# Notebook: an 85-residue minibinder on a TlpA family disulfide reductase

## The starting design and how it sat

The target was a TlpA family protein disulfide reductase from Amphibacillus, possibly a single domain of it. All structures and binding outcomes here are computed estimates from models, and no experiment has tested them.

Target sequence: MINLELYTPLPELHGATKWVNGKVTKKQLIANKKLTFIHFWSASSRLSLDNLPIIDRFHQSFNELMTVIAVHMPQTEKDLDLKVVCELIKSYQLSYPVYLDHQHYLTTLFENQYVPSYYLFNLEGNLSHVQLGSGGMKMLQKQVQTLINK

Starting binder sequence: SDIDFGDENEEELPLYLRFLKENMRKLAKEKGLSEEEVEVLKKLYREAKKNFKVYFKVMRFLMVYPPEEAMELLKEFLKEVEEAQ

A model of the two together, with the target as the first chain:
């Protein structure tokens, strides 16, 4: 079930509890003339953790053409533990910016019910693809390639 | 400002409901609410327990808008929710 409508503009990235691996702004994302790939994950979601290596491969493959941002969306009380979350970021070797959404600011703006979930914004900063759940990663890669080729 | 939402066990609530109550209490503190306005929040809280779409809409009003405007949007949204039932 898609919560945001296609062509919705990328929101301002305010409200982070903490940024890990650097902070990025909407202005910078648009100025970079790259796609913006935002994914939601949770320390308590095995399915989202299992997909992190796949997202790392996307990041490495498309680094010059796409900016990856991770949003940590807590679902349980344990997910609010910054030490646990930061240790997972290190153990999975996430190198791209991680927005900790421990007040559900972006969760609310994206109306994001599920982890994992994936949101792809085009060069103009408009939403072009939403993919919910852990499956279909080959189709997600195809969507990225399609937008890069436009 | 200490609104009674009727929950018995705060520790057993899903996290999103704790965020919602926190934001509703913040509105009450920042604006000062009439008894009628408090009842609007209680009704929306009960609806959000049943429906994530209500949760997201209410949270957006609480997080994005100034207190006075947020309360007006919440009143209007409650009317929409009740008319849809």
């Amino acid at each position: 079930m898609i919560n945001l409508e296609l062509y919705t503009p990328l929101p301002e990235l305010h409200g982070a509890t903490k940024w890990v691996n650097g902070k990025v702004t909407k202005k910078q994302l648009i100025a970079n003339k790259k796609l913006t790939f935002i994914h939601f994950w949770s320390a308590s979601s095995r399915l989202s953790l299992d997909n992190l290596p796949i997202i790392d491969r996307f990041h490495q493959s498309f680094n010059e053409l796409m900016t990856v941002i991770a949003v940590h969306m807590p679902q349980t009380e344990k997910d609010l533990d910054l030490k646990v979350v930061c240790e997972l970021i290190k153990s999975y070797q996430l190198s791209y910016p991680v927005y900790l959404d421990h007040q559900h600011y972006l969760t609310t703006l994206f109306e994001n019910q599920y982890v994992p979930s994936y949101y792809l914004f085009n060069l103009e900063g408009n939403l072009s693809h939403v993919q919910l759940g852990s499956g279909g990663m080959k189709m997600l890669q195809k969507q990225v390639q399609t937008l890069i080729n436009k | 400002s200490d609104i009674d939402f009727g929950d018995e066990n705060e520790e057993e609530l899903p996290l999103y409901l704790r965020f919602l109550k926190e934001n509703m209490r913040k509105l009450a503190k920042e604006k000062g609410l009439s008894e009628e306005e408090v009842e609007v929040l209680k009704k929306l809280y009960r609806e959000a327990k049943k429906n994530f779409k209500v949760y997201f809409k209410v949270m957006r009003f609480l997080m994005v808008y100034p207190p006075e405007e947020a309360m007006e949007l919440l009143k209007e949204f409650l009317k929409e929710v009740e008319e849809a039932q």

The binder met the target with two helices, its first and its third. On helix 1, Leu15 lay against target residues Pro74, Gln75, Thr76 and Leu80, Arg18 formed a salt bridge with target Glu77, and Phe19 covered target Gln103 and His104. On helix 3, Phe56 had the widest reach, touching target Thr107, Thr108, Glu111, Asn112 and Gln113. Around it, Phe52 met Gln113, Tyr55 hydrogen-bonded to His104, Met59 met Thr108, Arg60 lay along Leu109, and Met63 met Tyr105 and Thr108. The target surface was thus mixed: threonines and a leucine beside polar loop residues, with an acidic residue at either side.

## Helix 3 against the target's Thr107 to Gln113 stretch

The first variant paired two mutations, Tyr16Met on helix 1 and Phe56Glu on helix 3. It came out far behind the starting design in the prediction. Tyr16 had only grazed target His104, whereas Phe56 had covered five target residues. The model no longer placed the variant with confidence, so no new contacts could be read. A negative charge near target Glu111 was probably unwelcome, though the pair leaves the shares of blame open.

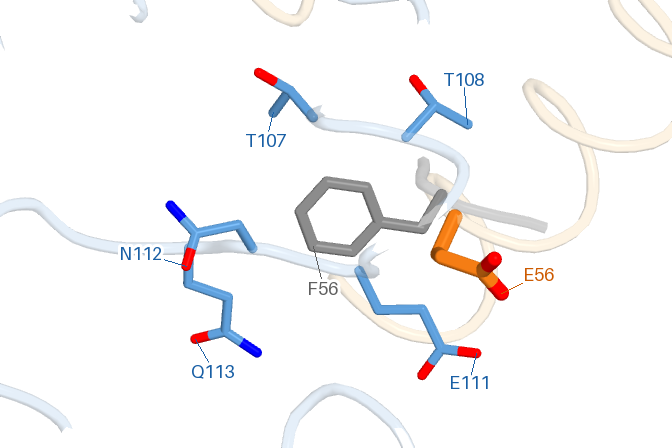
Phe56Glu in close-up, with the old side chain gray, the new one orange and target residues Thr107, Thr108, Glu111, Asn112 and Gln113 blue. Throughout, dashed lines are the polar contacts of just the one model drawn; a bond that most other predictions lack is treated as absent in the text.

Next came Arg60Lys alone, on helix 3. In the prediction it finished level with the starting design, which stayed the best design so far. Arg60 had lain along target Leu109; Lys60 made only slight contact with Leu109 and Thr108. Both side chains are long and positively charged, which may be why so little changed.

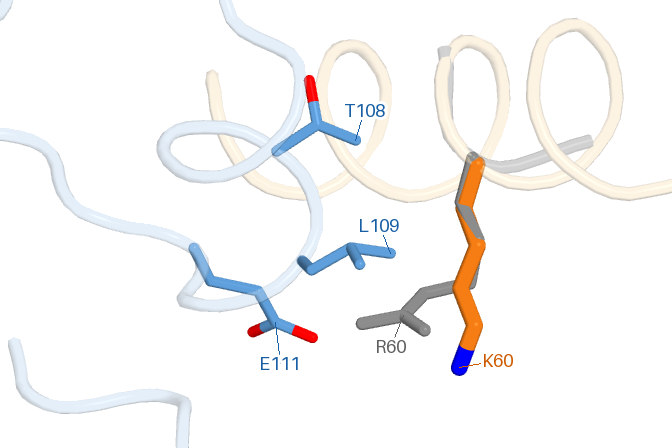
Arg60Lys in close-up, near target residues Thr108, Leu109 and Glu111.

Another variant joined Phe52Leu and Phe56Leu, both on helix 3. The two again left the prediction level, and the starting design was kept. Leu52 still met target Gln113, and Leu56 held everything Phe56 had touched except Asn112. Binder Lys53 picked up Gln113 while Met63 let go of Thr108. Leucine is smaller than phenylalanine but still greasy, which plausibly preserved most of the contact.

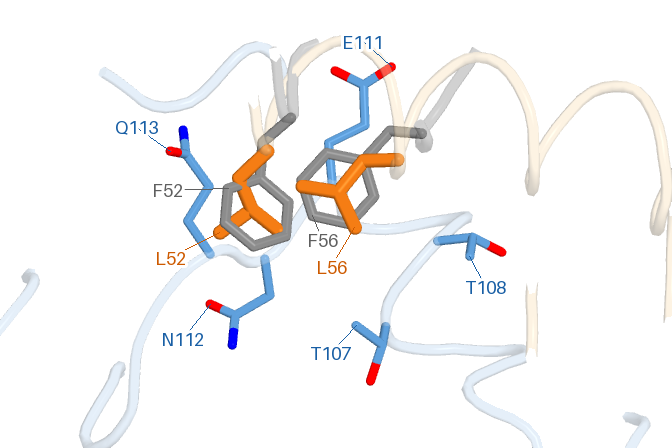
Phe56Leu and Phe52Leu in close-up, with target residues Thr107, Thr108, Glu111, Asn112 and Gln113.

## Helix 1, away from the contact surface

Lys21Ile changed a helix 1 residue with no steady target contact. This variant came out ahead in the prediction and became the best design so far, so Ile21 was carried forward. Ile21 touched nothing on the target either. Elsewhere, Phe56 gained target Ile2 and Met63 gained His104, while Tyr55 lost its hydrogen bond to His104. Those shifts accompany the gain, but the contacts don't show how residue 21 would cause them.

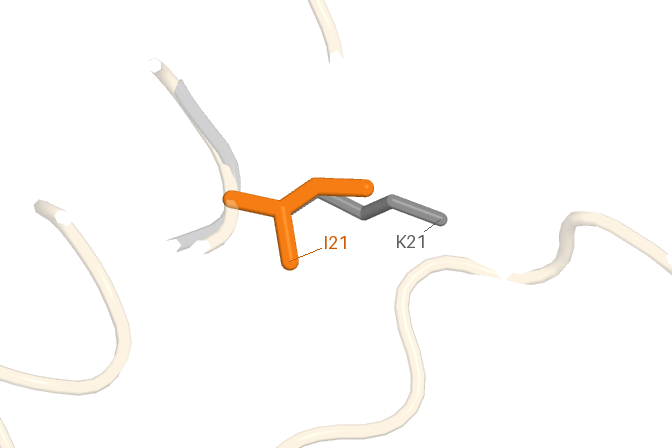
Lys21Ile in close-up; no target residue lies close enough to be drawn.

## Aromatic positions on both helices

With Ile21 in place, Phe52Tyr and Phe56His were tried together on helix 3. The pair came out behind the best design so far in the prediction. Tyr52 kept target Gln113. His56 formed a hydrogen bond to the backbone of target Asn112 and still touched Glu111 and Gln113, but it gave up Ile2, Thr107 and Thr108. Tyr55 regained its hydrogen bond to His104. Two hydrogen bonds evidently did not make up the difference, perhaps because the smaller, more polar histidine covered less of the surface.

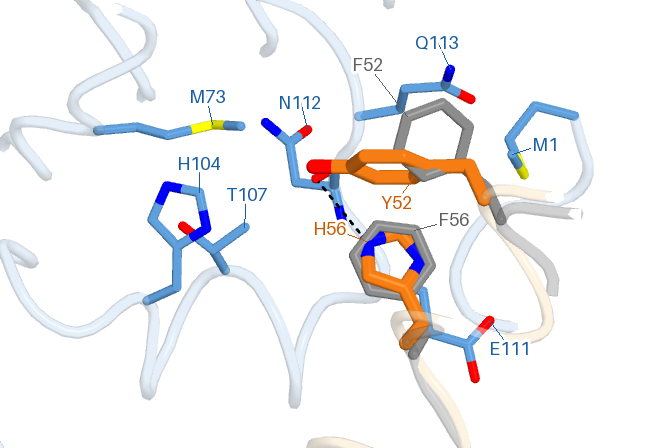
Phe56His and Phe52Tyr in close-up, with target residues including His104, Thr107, Glu111, Asn112 and Gln113.

Phe19Asn on helix 1 was then combined with Phe52Trp on helix 3. In the prediction, this variant fell far behind. Phe19 had been resting on target His102, Gln103 and His104, and Phe52 on Gln113; afterwards the binder had no reliable placement. Asparagine is small and polar, a poor stand-in for a phenyl ring, but tryptophan's part can't be separated out.

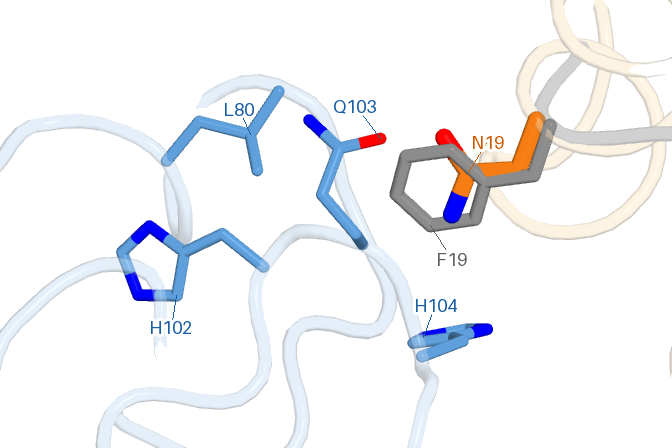
Phe19Asn in close-up, with target residues Leu80, His102, Gln103 and His104.

## Met63 beside His104 and Tyr105

A single mutation, Met63Asp, put an acid near the end of the helix 3 contact surface. The prediction set it far behind the best design so far. Met63 had touched target His104 and Tyr105, and with aspartate the model lost its confidence in the binding arrangement. The likely reason is that a short, charged side chain cannot replace methionine's greasy contact, and here no second mutation shares the blame.

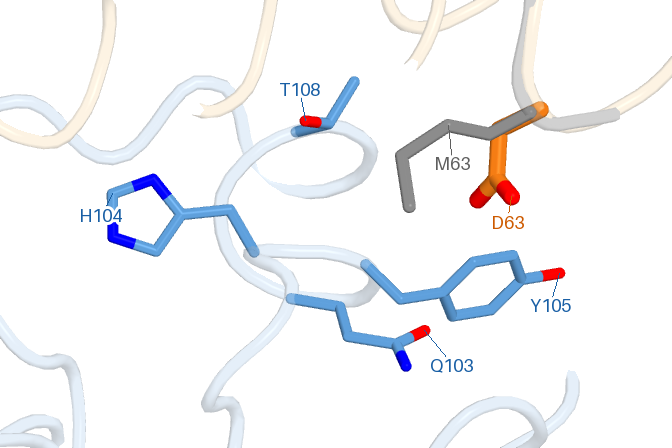
Met63Asp laid onto the earlier design's pose, with target residues Gln103, His104, Tyr105 and Thr108.

Met63Leu tested the same position with another greasy side chain. It came out neither ahead nor behind in the prediction, and Met63 was retained. Leu63 kept target Tyr105 and exchanged His104 for Thr108, while Tyr55 regained its hydrogen bond to His104. Similar size and the same lack of charge probably explain the tie.

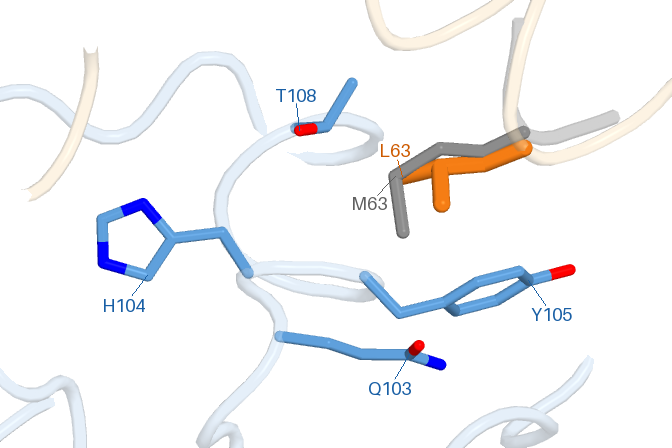
Met63Leu in close-up, with target residues Gln103, His104, Tyr105 and Thr108.

## Phe56 and its neighbors

Phe52Tyr returned on helix 3, this time with Phe56Met. The variant landed far behind in the prediction. Tyr52 still met target Gln113, but Met56 kept only Thr107, Glu111 and Asn112, losing Ile2 and Thr108. On helix 1, Leu15 let go of Gln75, even as Tyr55 regained its bond to His104. Methionine is greasy but has no ring, which may have cost coverage; the size of the drop is more than these contacts explain.

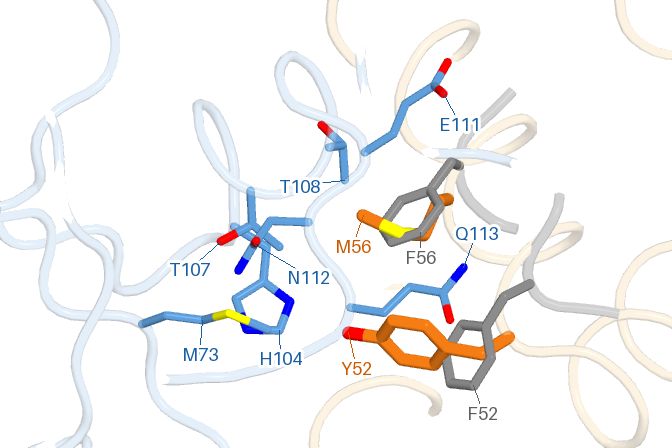
Phe56Met and Phe52Tyr in close-up, with target residues including His104, Thr107, Thr108, Glu111 and Gln113.

Lys53Ile and Tyr55Phe, also on helix 3, formed the next variant. Far behind was again the predicted result. Lys53 had rested on target Ile2 and Tyr55 had only brushed His104, so little contact was at stake, yet the modeled placement became unreliable. The earlier contacts do not account for so large a loss, nor say which mutation mattered more.

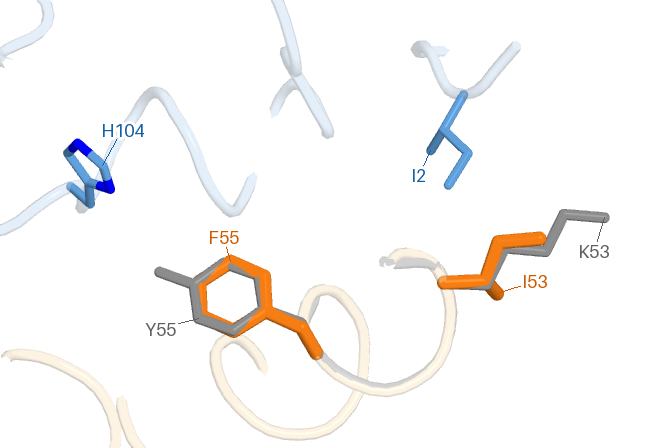
Tyr55Phe and Lys53Ile laid onto the earlier design's pose, with target residues Ile2 and His104.

Phe19Lys on helix 1 was joined with Phe56Leu on helix 3. Together they came out far behind in the prediction. Phe19 had covered target His102, Gln103 and His104, and Phe56 had reached from Ile2 to Asn112; neither new side chain had a trustworthy position. Since Phe56Leu had been tolerated beside Phe52Leu in the starting design, Lys19 is the stronger suspect, but the backgrounds differed.

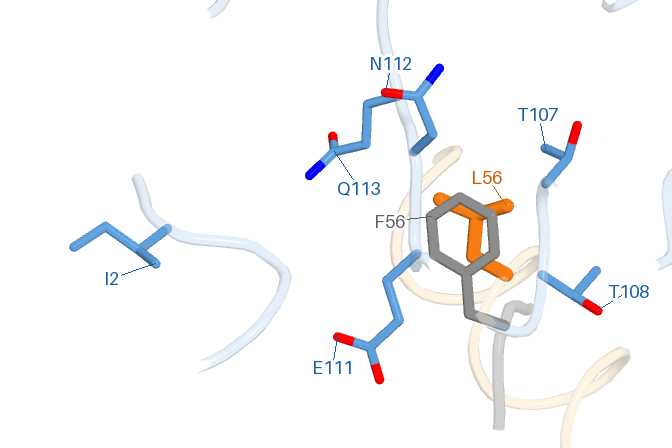
Phe56Leu in close-up, with target residues Ile2, Thr107, Thr108, Glu111, Asn112 and Gln113.

Phe19Tyr and Phe56Gln followed as a pair across the two helices. The prediction placed them far behind as well. The same two contact patches were involved, and once more no dependable arrangement emerged. Tyrosine keeps the ring and adds a hydroxyl, while glutamine gives up the ring entirely, so Gln56 looks the more disruptive, though this pair cannot prove it.

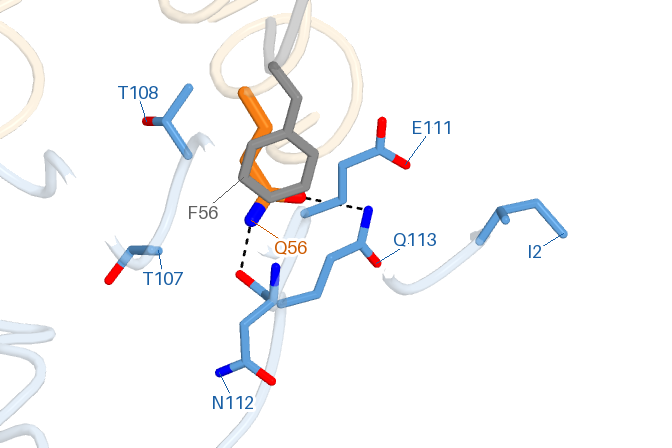
Phe56Gln in close-up, with target residues Ile2, Thr107, Thr108, Glu111, Asn112 and Gln113.

Phe52Leu was now tested alone on helix 3. It came out behind the best design so far in the prediction. Leu52 still met target Gln113, but neighboring Phe56 lost Asn112. Leucine's smaller bulk may have supported that region less well, a modest explanation for a plain loss.

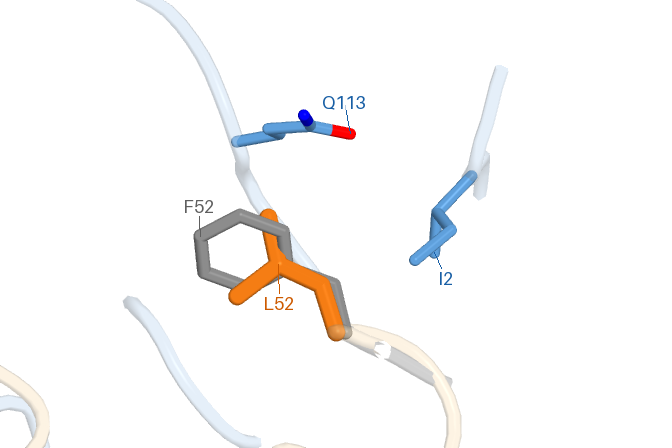
Phe52Leu in close-up, with target residues Ile2 and Gln113.

Lys53His and Phe56Gln sat together on helix 3 in another variant. In the prediction, they trailed far behind. His53 moved from target Ile2 to Met1. Gln56 made a hydrogen bond to the backbone of Glu111 but touched no other target residue, and Met59 lost Thr108. One polar bond probably could not repay the broad contact that Phe56 had supplied.

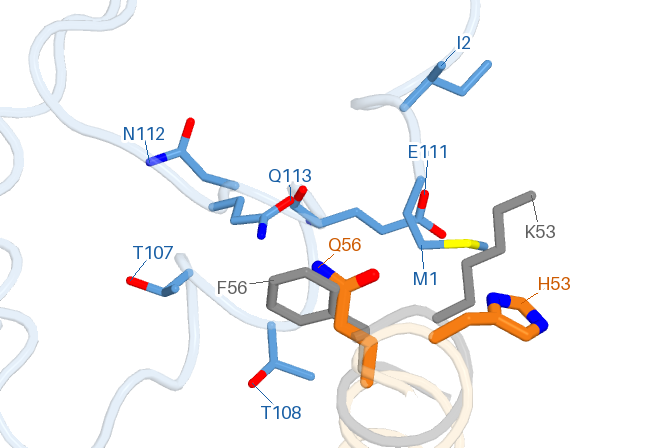
Phe56Gln and Lys53His in close-up, with target residues including Met1, Ile2, Thr108, Glu111 and Asn112.

Phe56Lys then tested the position by itself. It too came out far behind in the prediction. Lys56 only skimmed target Glu111 and Gln113, and the loss spread along helix 3: Met59 let go of Thr108 and Arg60 of Leu109. Even a positive charge close to acidic Glu111 seemingly failed to compensate for the missing ring.

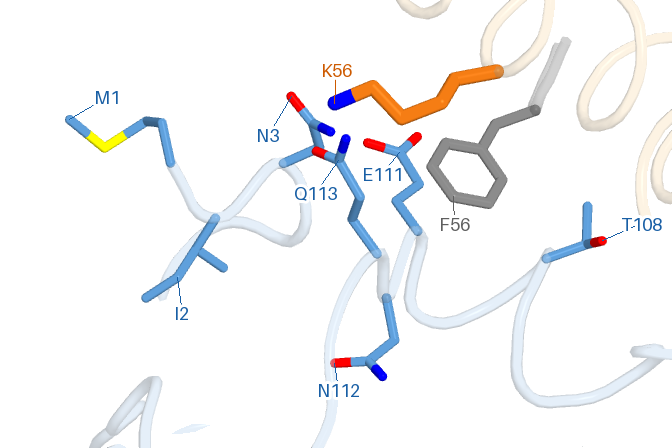
Phe56Lys in close-up, with target residues including Ile2, Asn3, Thr108, Glu111 and Asn112.

## The basic residues at 18 and 60

Arg60Met, a single mutation on helix 3, removed a positive charge. The variant came out behind in the prediction. Met60 had only light contact with target Thr108 and Leu109, and Phe56 lost Ile2. Methionine is greasy enough for Leu109, so the missing charge may matter, although no salt bridge was seen at this position.

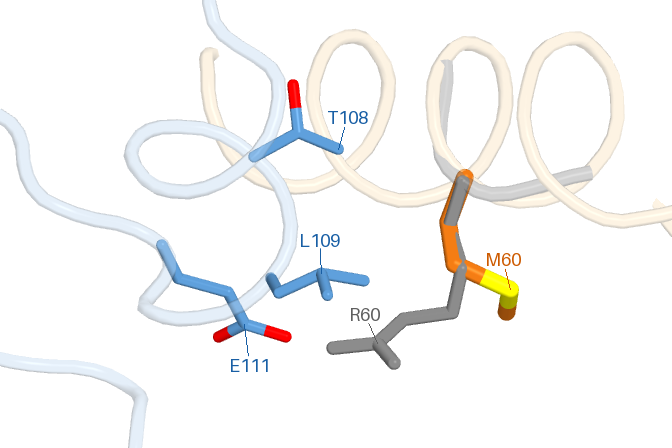
Arg60Met in close-up, with target residues Thr108, Leu109 and Glu111.

Arg18Lys on helix 1 and Arg60Lys on helix 3 were made together. This variant came out ahead in the prediction, and both lysines joined Ile21 in the best design so far. Lys18 kept the salt bridge to target Glu77, and Lys60 still lay along Leu109. Charge was preserved at both sites, which fits a safe exchange but not the gain itself. Arg60Lys alone had been level in the starting design, so the credit stays shared.

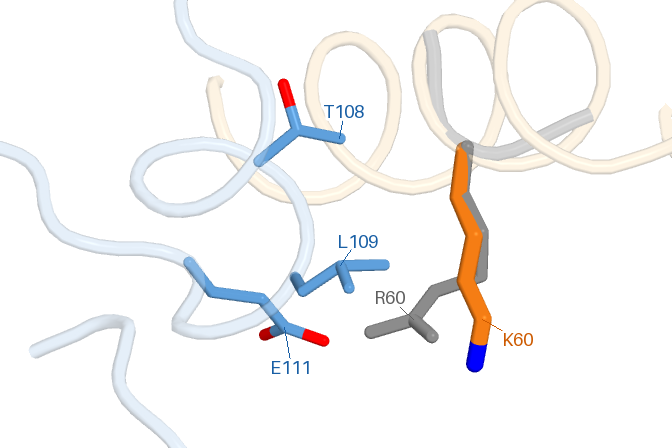
Arg60Lys in close-up, with target residues Thr108, Leu109 and Glu111.

## Across the two helices again

Phe19Glu on helix 1 was paired with Tyr55Lys on helix 3. The prediction put this variant far behind. Phe19 had covered target His102, Gln103 and His104, while Tyr55 had barely reached His104, and the model could no longer settle the binder on its site. Swapping a greasy ring for a charged side chain at 19 is the likelier harm, but it was not tested alone.

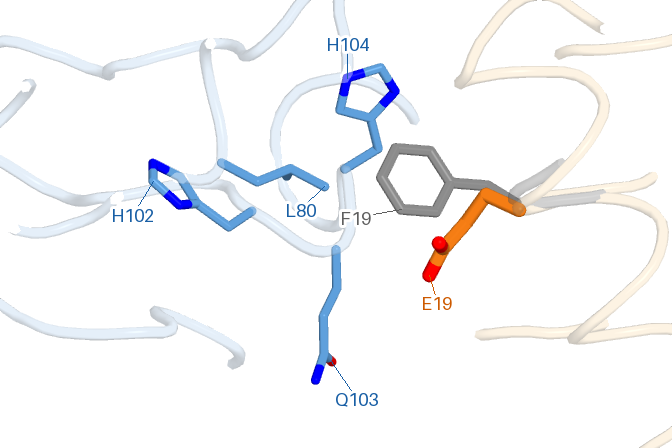
Phe19Glu laid onto the earlier design's pose, with target residues Leu80, His102, Gln103 and His104.

Phe52Met and Tyr55His changed two neighboring helix 3 positions. The variant came out ahead in the prediction, and both mutations were kept. Phe52 had touched target Ile2 and Gln113; Met52 kept only Gln113. His55 had no steady target contact, where Tyr55 had made a slight one with His104. The contacts therefore shrank a little and do not explain the gain, nor does the pair show which mutation earned it.

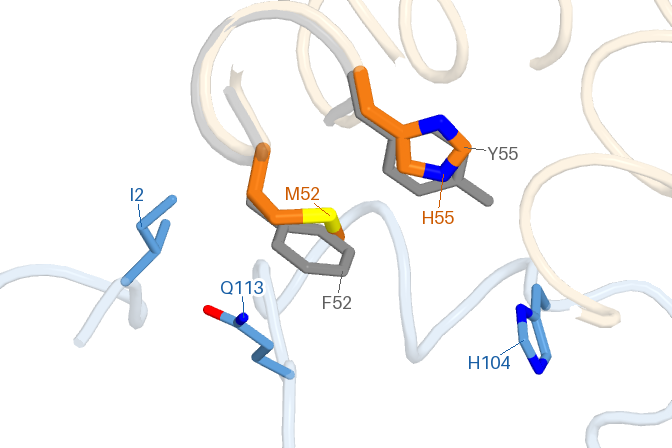
Phe52Met and Tyr55His in close-up, with target residues Ile2, His104 and Gln113.

## The overall best design

That variant was the overall best, and it came out far ahead of the starting design in the prediction. It carried Arg18Lys, Lys21Ile, Phe52Met, Tyr55His and Arg60Lys, and its modeled interface was confident.

Best binder sequence: SDIDFGDENEEELPLYLKFLIENMRKLAKEKGLSEEEVEVLKKLYREAKKNMKVHFKVMKFLMVYPPEEAMELLKEFLKEVEEAQ

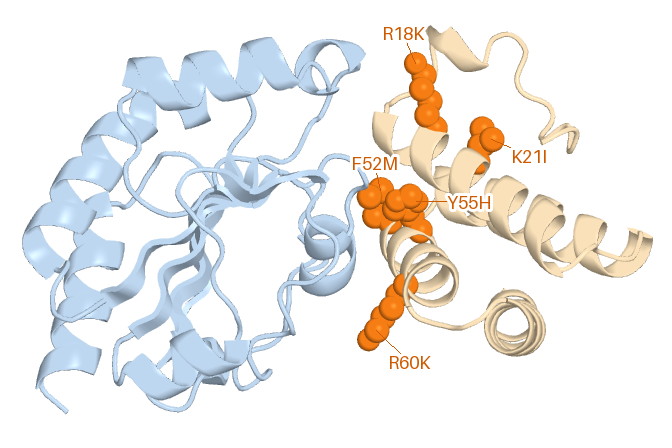
The whole final complex, with the target pale blue, the binder pale orange and the side chains that differ from the start shown as orange spheres.

## What this target wants from a binder

The predictions favor a greasy core on helix 3 with a second anchor on helix 1. Position 56 is best served by phenylalanine, which reaches target Ile2, Thr108, Glu111 and Asn112. Lysine there did serious harm alone, and glutamate, glutamine, histidine and methionine all lost ground in pairs. Leucine held level once, beside Phe52Leu, but not beside Phe19Lys.

Position 19 appears to want phenylalanine against His102, Gln103 and His104. Asparagine, lysine, tyrosine and glutamate all fell far behind, though always with a partner mutation. Position 63 needs an uncharged, greasy side chain: methionine and leucine were equivalent, and aspartate was badly disfavored.

Positions 18 and 60 suit lysine, the first bridging to Glu77, the second lying along Leu109; methionine at 60 cost ground. Leu15 and Met59 kept their contacts in the best design but were never varied, so their importance is untested.

Position 52 accepts methionine when histidine is at 55, whereas leucine at 52 alone lost ground once Ile21 was present. Isoleucine at 21 helped without touching the target, a reminder that useful mutations can lie outside the interface. Lys53 is best left alone, since both variants that changed it fell far behind, each with a partner.

Above all, the predictions advise against trading broad greasy contact for a lone polar bond. The hydrogen bond from Tyr55 to His104 came back in variants that were level or behind, and the best design does without it.